The target is an HTH arsR-type domain-containing protein from Actinomycetota: MASAALHHPRIEDLQLEGVLHALSDPIRLQMVRELARRDEPCACGSIDVPVSKSTRTHHWRVLRENGVIRQVECGTAKLTELRREDLDTRFPGLLGVVLREQADRETATPAASLRA

The starting binder is a nanobody, numbered sequentially along its chain: EVQLVESGGGLVQPGGSLRLSCAASGFTFDIFSMSWVRQAPGKGLEWVATIKQDGSKKYYVDSVKGRFTISRDNAKKSLYLQMNSLRAEDTAVYYCARLRSSGFGESILERISHRGQGTLVTVSS

Predicted starting complex, target first:
Amino acid sequence: MASAALHHPRIEDLQLEGVLHALSDPIRLQMVRELARRDEPCACGSIDVPVSKSTRTHHWRVLRENGVIRQVECGTAKLTELRREDLDTRFPGLLGVVLREQADRETATPAASLRA
Amino acid sequence: EVQLVESGGGLVQPGGSLRLSCAASGFTFDIFSMSWVRQAPGKGLEWVATIKQDGSKKYYVDSVKGRFTISRDNAKKSLYLQMNSLRAEDTAVYYCARLRSSGFGESILERISHRGQGTLVTVSS
């Protein structure tokens, strides 16, 4: 039961406050952006973010338990994906805004790194 | 409600060209991969092409590579298929399809969450 299966809220139980909390951290936003580039579930260890492994595990749990991602254990890996359909059904447009903002920030050239 | 409406089909001679369009509504278009699939008379569905959410990657079945181009305009919530050098075997009803994000070994056809009513393309002399 619960300890053997990863907790995922049902779509009707998603809370806007929980989703916003999950998305309010720059590392978690980076993780979401990396997942957004993929059409298939991927091993959560394949997402490269600049934090310790234990911190990364915490961030995955926050995303999962607030309904932003779903994870399935498959052998030694946790196959991970965005809950795009669920989030768009429950909160129309929310994920779209988040992903467009993240893309803009990634392509922006920071003033300190501008050439000349 | 998700709606996908295809247009642009018609009768064309071999070697001709057509451009298919698909108007999407009822969902956030730019967060989903989209595909064209087709069904020839008396046959099952065949995957034709897929385009990623931002248009960054495009995939085609081998039989249409170099002849068909999939594209999307996220501002207009539209998907396109430019079909050049059409052949008789391209005759089919063409469907615009939205894909589910999860796929543990699933084919593109198994990942279709919604498709439109289709637009008929007939290639004959």

Every structure and binding outcome described here comes from computation, not from experiment.

## Mutant 1: Arg100Tyr

Arg100Tyr, in the binder's CDR3, is predicted to be tolerated. Arginine only grazes target Glu85, whereas tyrosine rests against it, but binder Phe104 loses contact with target Pro41. Gain and loss may cancel, and the starting sequence remains the working design.

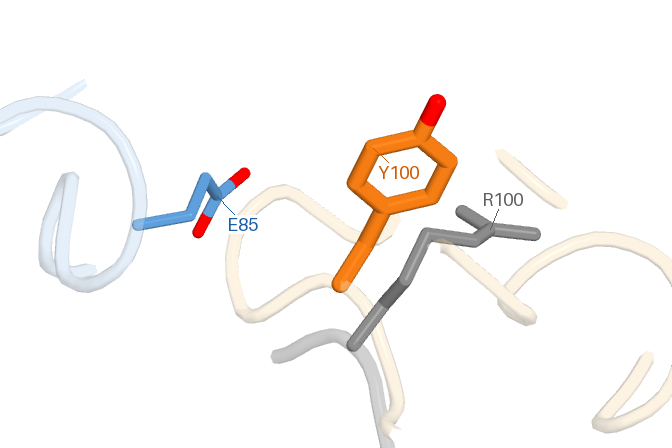
Arg100Tyr beside target Glu85, with the old side chain gray, the new one orange and the target blue. Here and below, any dashes link polar atoms that lie close in one sampled model; the text counts only contacts that most of the models share.

## Mutant 2: Ile31Phe

With Ile31Phe in CDR1, computed binding goes down. Isoleucine sits against target Asp88 and Leu95, with a backbone hydrogen bond to target Arg84. The mutant cannot be placed reliably, perhaps because the ring is too bulky. Isoleucine stays.

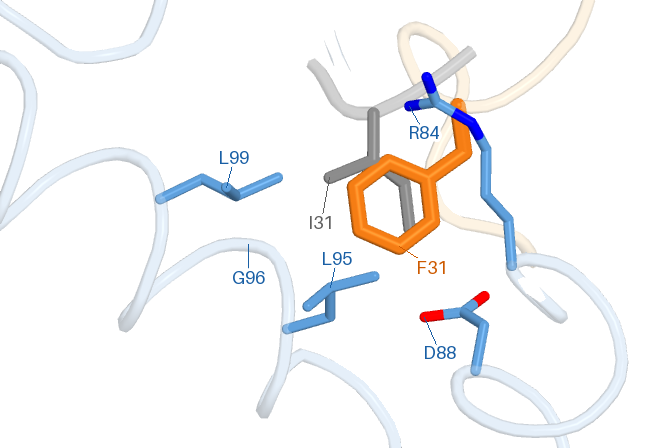
Ile31Phe near target Arg84, Asp88 and Leu95.

## Mutant 3: Ser102Tyr

Ser102Tyr in CDR3 scores level with the working design and is not kept. Serine brushes target Pro41, Arg70 and Glu81, and tyrosine merely brushes Pro41 and Glu81. The ring apparently finds little to grip.

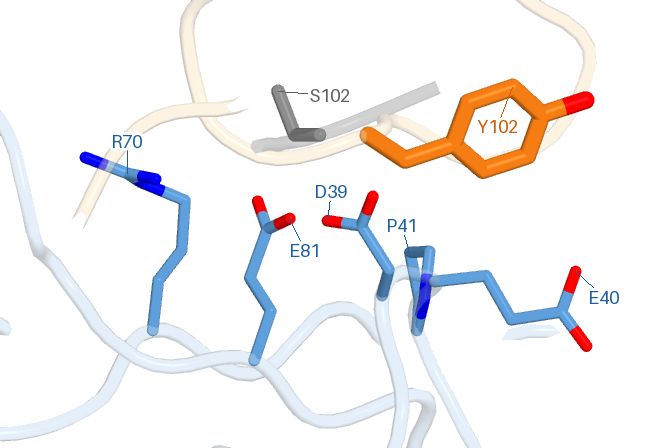
Ser102Tyr with target Pro41, Arg70 and Glu81.

## Mutant 4: Asp30Glu + Phe32Arg + Ser101Met

Asp30Glu + Phe32Arg + Ser101Met is predicted to be damaging and is dropped. In CDR1, Asp30 forms a salt bridge with target Arg100, and Phe32 lies against target Arg84 and Glu85. In CDR3, Ser101 touches target Arg84 and hydrogen-bonds to the backbone of target Leu82. The mutant has no dependable binding geometry, and no single mutation can be blamed.

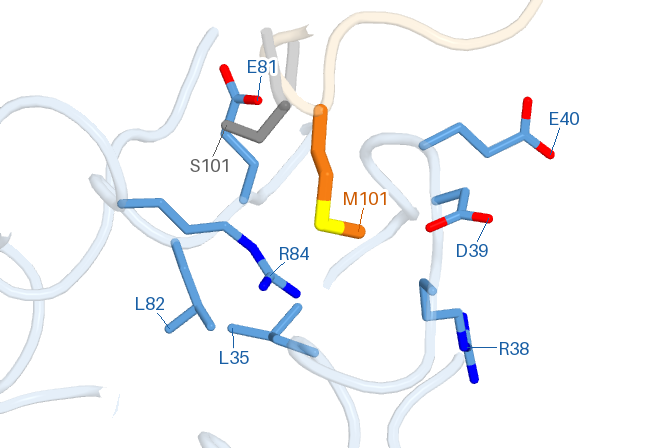
Ser101Met among target Glu40, Glu81, Leu82 and Arg84.

## Mutant 5: Phe32His

Phe32His scores below the working design, so phenylalanine stays. Smaller and more polar, histidine may be a poorer cover for target Arg84 and Glu85, although the mutant's placement is too uncertain to show its contacts.

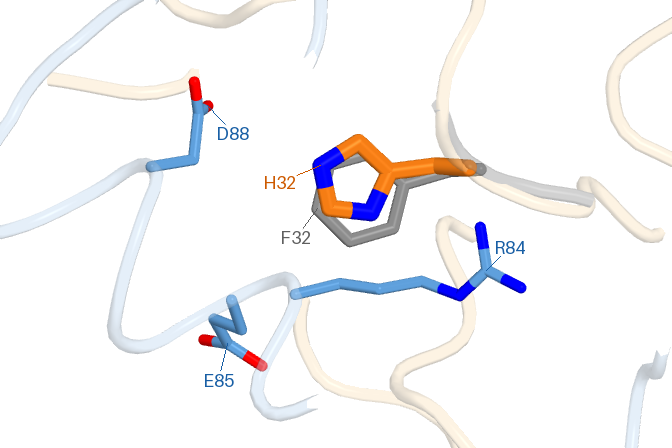
Phe32His beside target Arg84, Glu85 and Asp88.

## Mutant 6: Arg100Ile

Computed binding holds steady with Arg100Ile, which is not adopted. Like tyrosine, isoleucine leans on target Glu85 more firmly than arginine does. Closer packing here seems to bring little net benefit.

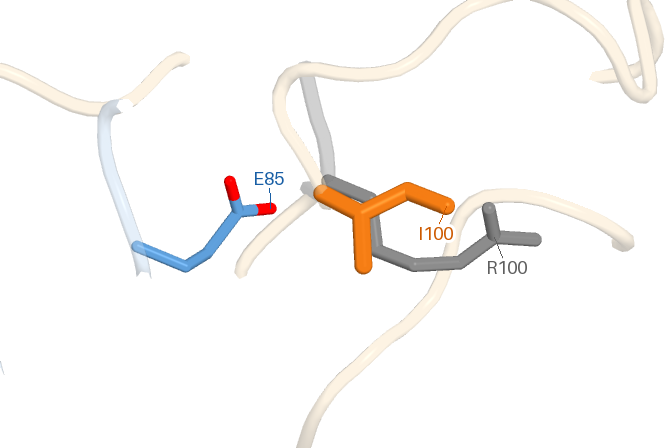
Arg100Ile next to target Glu85.

## Mutant 7: Thr28His

The modelled interface deteriorates with Thr28His in CDR1. Threonine hydrogen-bonds to target Asp88 through both backbone and side chain, and also to the backbone of target Gly93. The mutant finds no convincing orientation, suggesting that histidine cannot reproduce this compact network. Threonine stays.

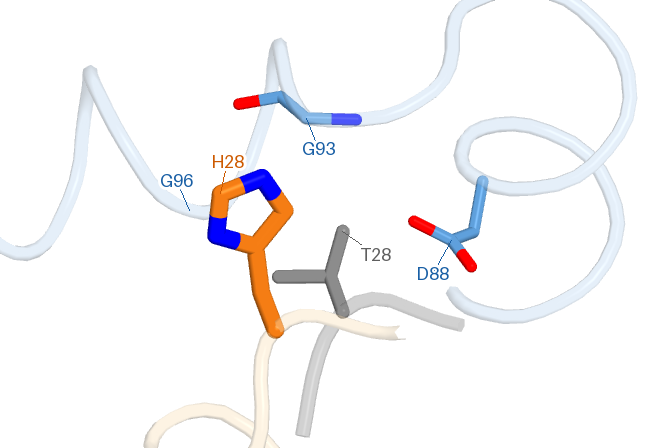
Thr28His near target Asp88, Gly93 and Gly96.

## Mutant 8: Gln53Tyr

With Gln53Tyr in CDR2, computed binding goes up. Glutamine only skims target Ala36, Asp39 and Arg84. Tyrosine settles against target Ala36, Arg84 and Leu99, and binder Ile31 now reaches Leu99 too. A broad ring probably suits this partly nonpolar surface, and the mutation enters the working design.

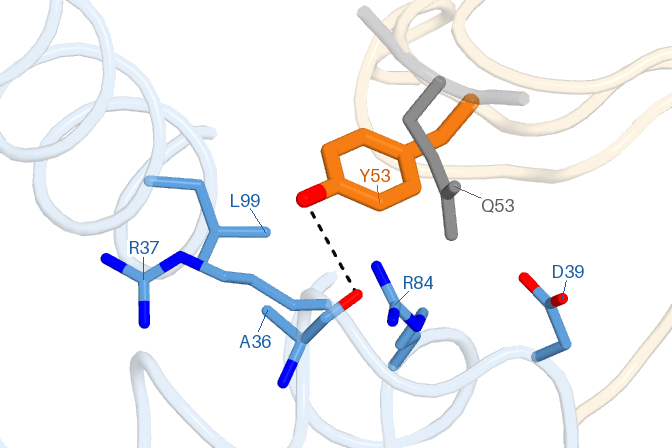
Gln53Tyr with target Ala36, Arg84 and Leu99.

## Mutant 9: Lys57Gln

Lys57Gln in CDR2 leaves computed binding about the same. Neither side chain makes lasting contact with the target, which probably explains why the charge matters little. Lysine is retained.

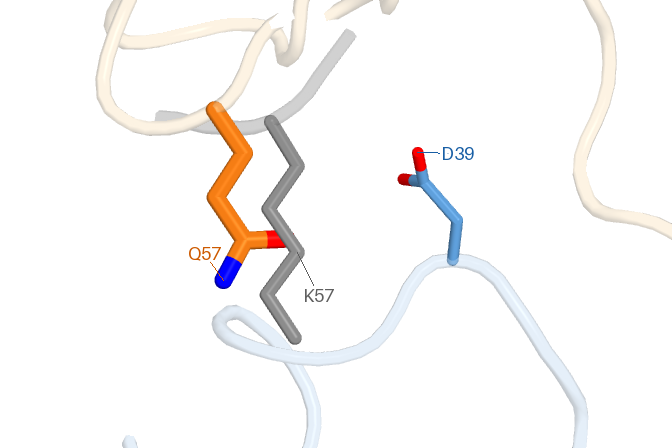
Lys57Gln and target Asp39.

## Mutant 10: Ser33Asn + Gly103Leu + Leu109Pro

Ser33Asn + Gly103Leu + Leu109Pro scores far above the working design, and all three mutations are carried forward. In CDR3, Gly103 hardly reaches target Glu81, while leucine spreads across the target's strand residues Arg70, Val72, Leu79 and Glu81, plus Thr80. Binder positions 33 (CDR1) and 109 (CDR3) have no stable contact just before or after the change.

Elsewhere, binder Ser101 and Arg111 gain polar bonds to target Glu40. Binder Lys52 trades a salt bridge with target Asp39 for a hydrogen bond to the target's Arg38 backbone, and binder Ser102 loses its backbone bond to target Glu81. The leucine's packing is a plausible cause of the gain, but it is not tested alone.

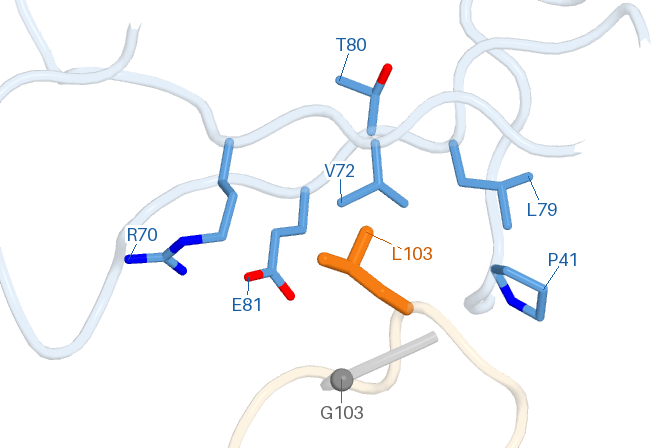
Gly103Leu with target Arg70, Val72, Leu79 and Glu81.

## Mutant 11: Thr28Asn + Ile31Trp + Ser101Asn

Computed binding goes down sharply with Thr28Asn + Ile31Trp + Ser101Asn, which is discarded. In the working design, Thr28 bonds to target Asp88 and Gly93, Ile31 meets target Leu95 and Leu99, and Ser101 bonds to target Glu40 and Glu81. Larger side chains may crowd these sites, but the mutant gives no trustworthy complex and their effects cannot be separated.

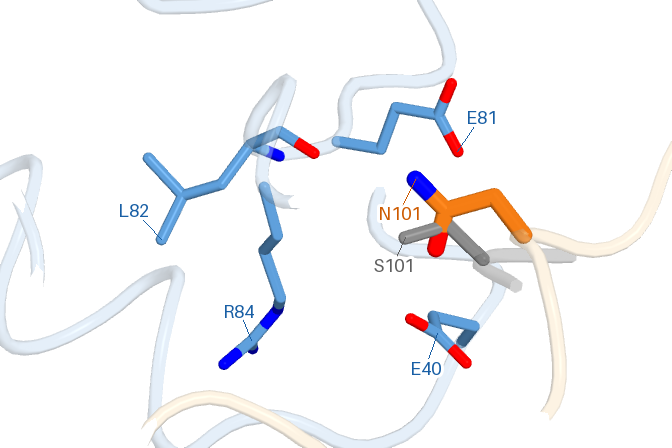
Ser101Asn, laid onto the earlier design's pose, near target Glu40, Glu81 and Arg84.

## Mutant 12: Ser101Trp

Ser101Trp is predicted to be damaging. Tryptophan lies against target Arg70 and Glu81 but gives up serine's hydrogen bonds to target Glu40 and Glu81. Binder Arg111 also loses its salt bridge to Glu40. Added bulk seems a poor exchange for these polar bonds, and serine stays.

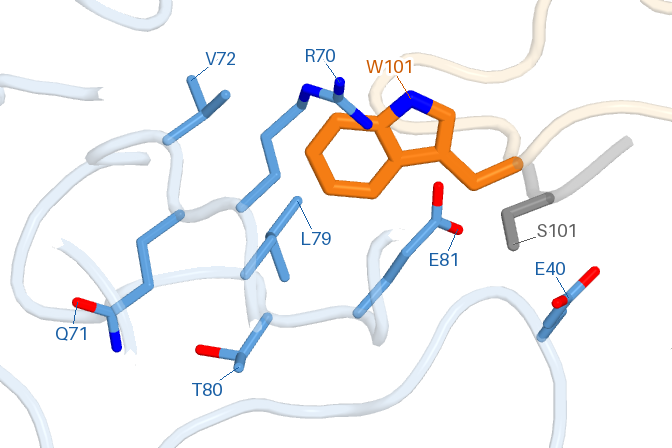
Ser101Trp among target Glu40, Arg70 and Glu81.

## Mutant 13: Asp30Glu + Leu103Phe + Arg111Thr

The modelled interface deteriorates greatly with Asp30Glu + Leu103Phe + Arg111Thr, so none is kept. Binder Glu30 preserves the salt bridge to target Arg100. However, binder Phe103 misses target Arg70 and Val72, and binder Thr111 and Ser101 lack the earlier bonds to target Glu40. Both the packing and the polar losses could contribute.

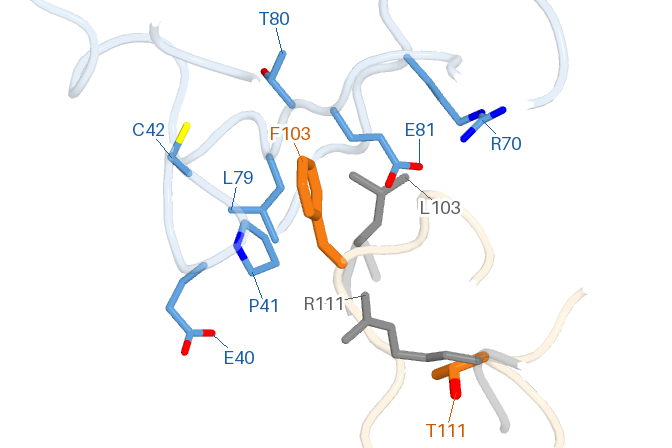
Leu103Phe + Arg111Thr with target Glu40, Arg70, Leu79 and Glu81.

## Mutant 14: Thr28Leu

Thr28Leu scores far below the working design and is rejected. Leucine has no hydroxyl and only grazes target Asp88, Gly93 and Gly96, so threonine's hydrogen bonds vanish. Contacts also shift around target Asp39 and Glu40. Together with Thr28His, this suggests a need for a small hydrogen-bonding side chain.

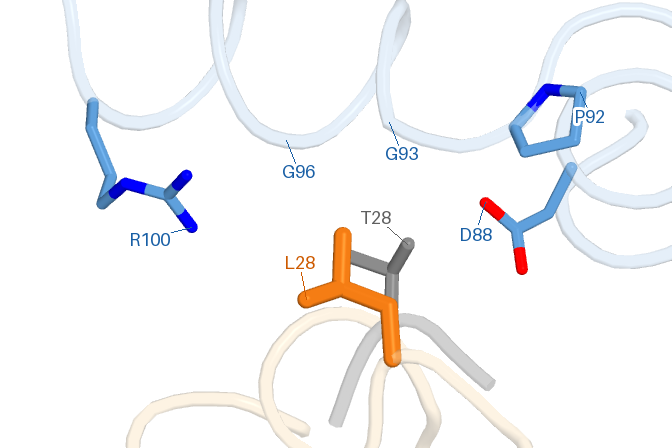
Thr28Leu beside target Asp88, Gly93 and Gly96.

## Mutant 15: Ser101Lys

Ser101Lys is predicted to be severely damaging and is left out. Lysine lies along target Asp39, Glu40, Pro41 and Glu81 and bonds to the target's Arg38 backbone, but it comes close to the positive charge of target Arg84. As with tryptophan, serine's hydrogen bonds and binder Arg111's salt bridge disappear. Repulsion may compound that loss, despite the acidic neighbours.

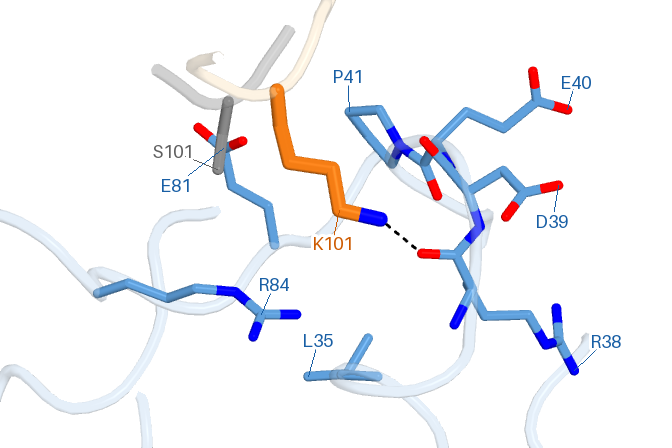
Ser101Lys among target Arg38, Glu40, Glu81 and Arg84.

## Mutant 16: Ile108Leu

The modelled interface improves with Ile108Leu in CDR3, which joins the working design. Neither residue steadily touches the target, so direct contacts do not explain the result. The loop may settle differently: binder Arg100 gains a salt bridge to target Glu85, while binder Leu103 and Phe104 reach target Pro41 and Arg70, respectively. In exchange, binder Ser101 loses its bond to target Glu40, and some packing at target Thr80 and Glu81 goes.

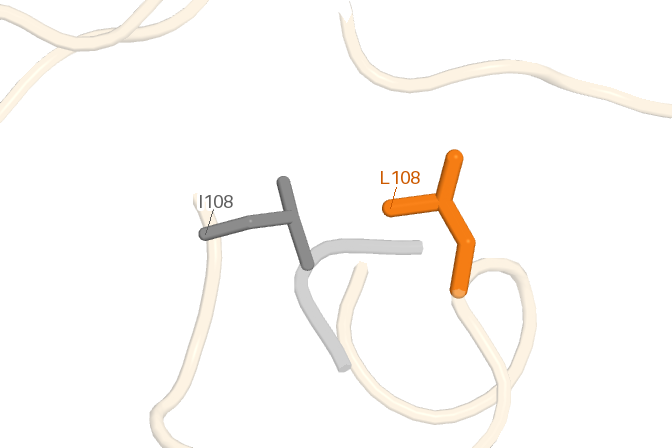
Ile108Leu, with the old binder laid onto the new pose and no target residue close enough to draw.

## Mutant 17: Leu103Arg + Gly105Leu + Glu106Lys

With Leu103Arg + Gly105Leu + Glu106Lys in CDR3, computed binding goes down steeply, and the working design stands. Leucine covers target Pro41, Arg70, Val72, Leu79 and Glu81, whereas arginine just skims Pro41 and Glu81. Binder positions 105 and 106 make no persistent contact before or after. Lost nonpolar packing is a likely cause, though the other mutations could disturb the loop.

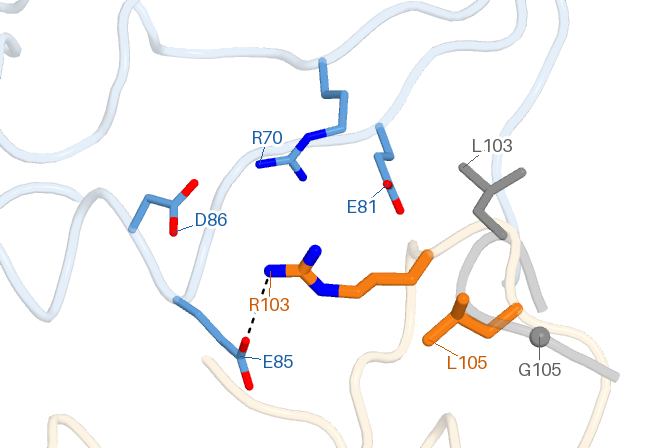
Leu103Arg + Gly105Leu, with the old binder laid onto the new pose, near target Arg70, Glu81 and Glu85.

## What the predictions favor

The best design carries Ser33Asn + Gln53Tyr + Gly103Leu + Ile108Leu + Leu109Pro, scores far above the start and has a confidently predicted interface: EVQLVESGGGLVQPGGSLRLSCAASGFTFDIFNMSWVRQAPGKGLEWVATIKYDGSKKYYVDSVKGRFTISRDNAKKSLYLQMNSLRAEDTAVYYCARLRSSLFGESLPERISHRGQGTLVTVSS

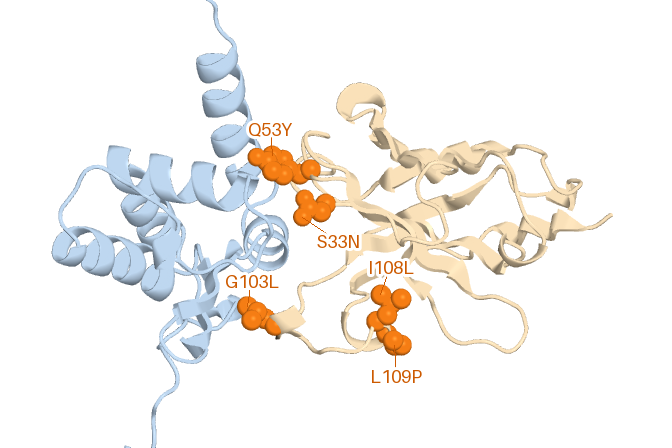
The final complex, with the target pale blue, the binder pale orange and side chains that differ from the start as orange spheres.

In CDR1, the predictions favor keeping the original contacts: small, polar Thr28 for target Asp88 and Gly93, acidic Asp30 for target Arg100, aliphatic Ile31 for target Leu95 and Leu99, and aromatic Phe32 for target Arg84 and Glu85.

They also favor covering the target's nonpolar patches, with a tyrosine ring at binder position 53 against target Ala36 and Leu99, and probably leucine at 103 against target Val72 and Leu79. Around these, binder Ser101 offers a small hydroxyl to target Glu81, and binder Arg98 and Arg100 pair with target Glu85. Leucine at binder position 108 appears to help indirectly.

The changes to avoid, according to the predictions, are larger side chains at binder positions 28, 31 and 101, a polar replacement for Phe32 and, less certainly, aromatic or charged replacements for Leu103.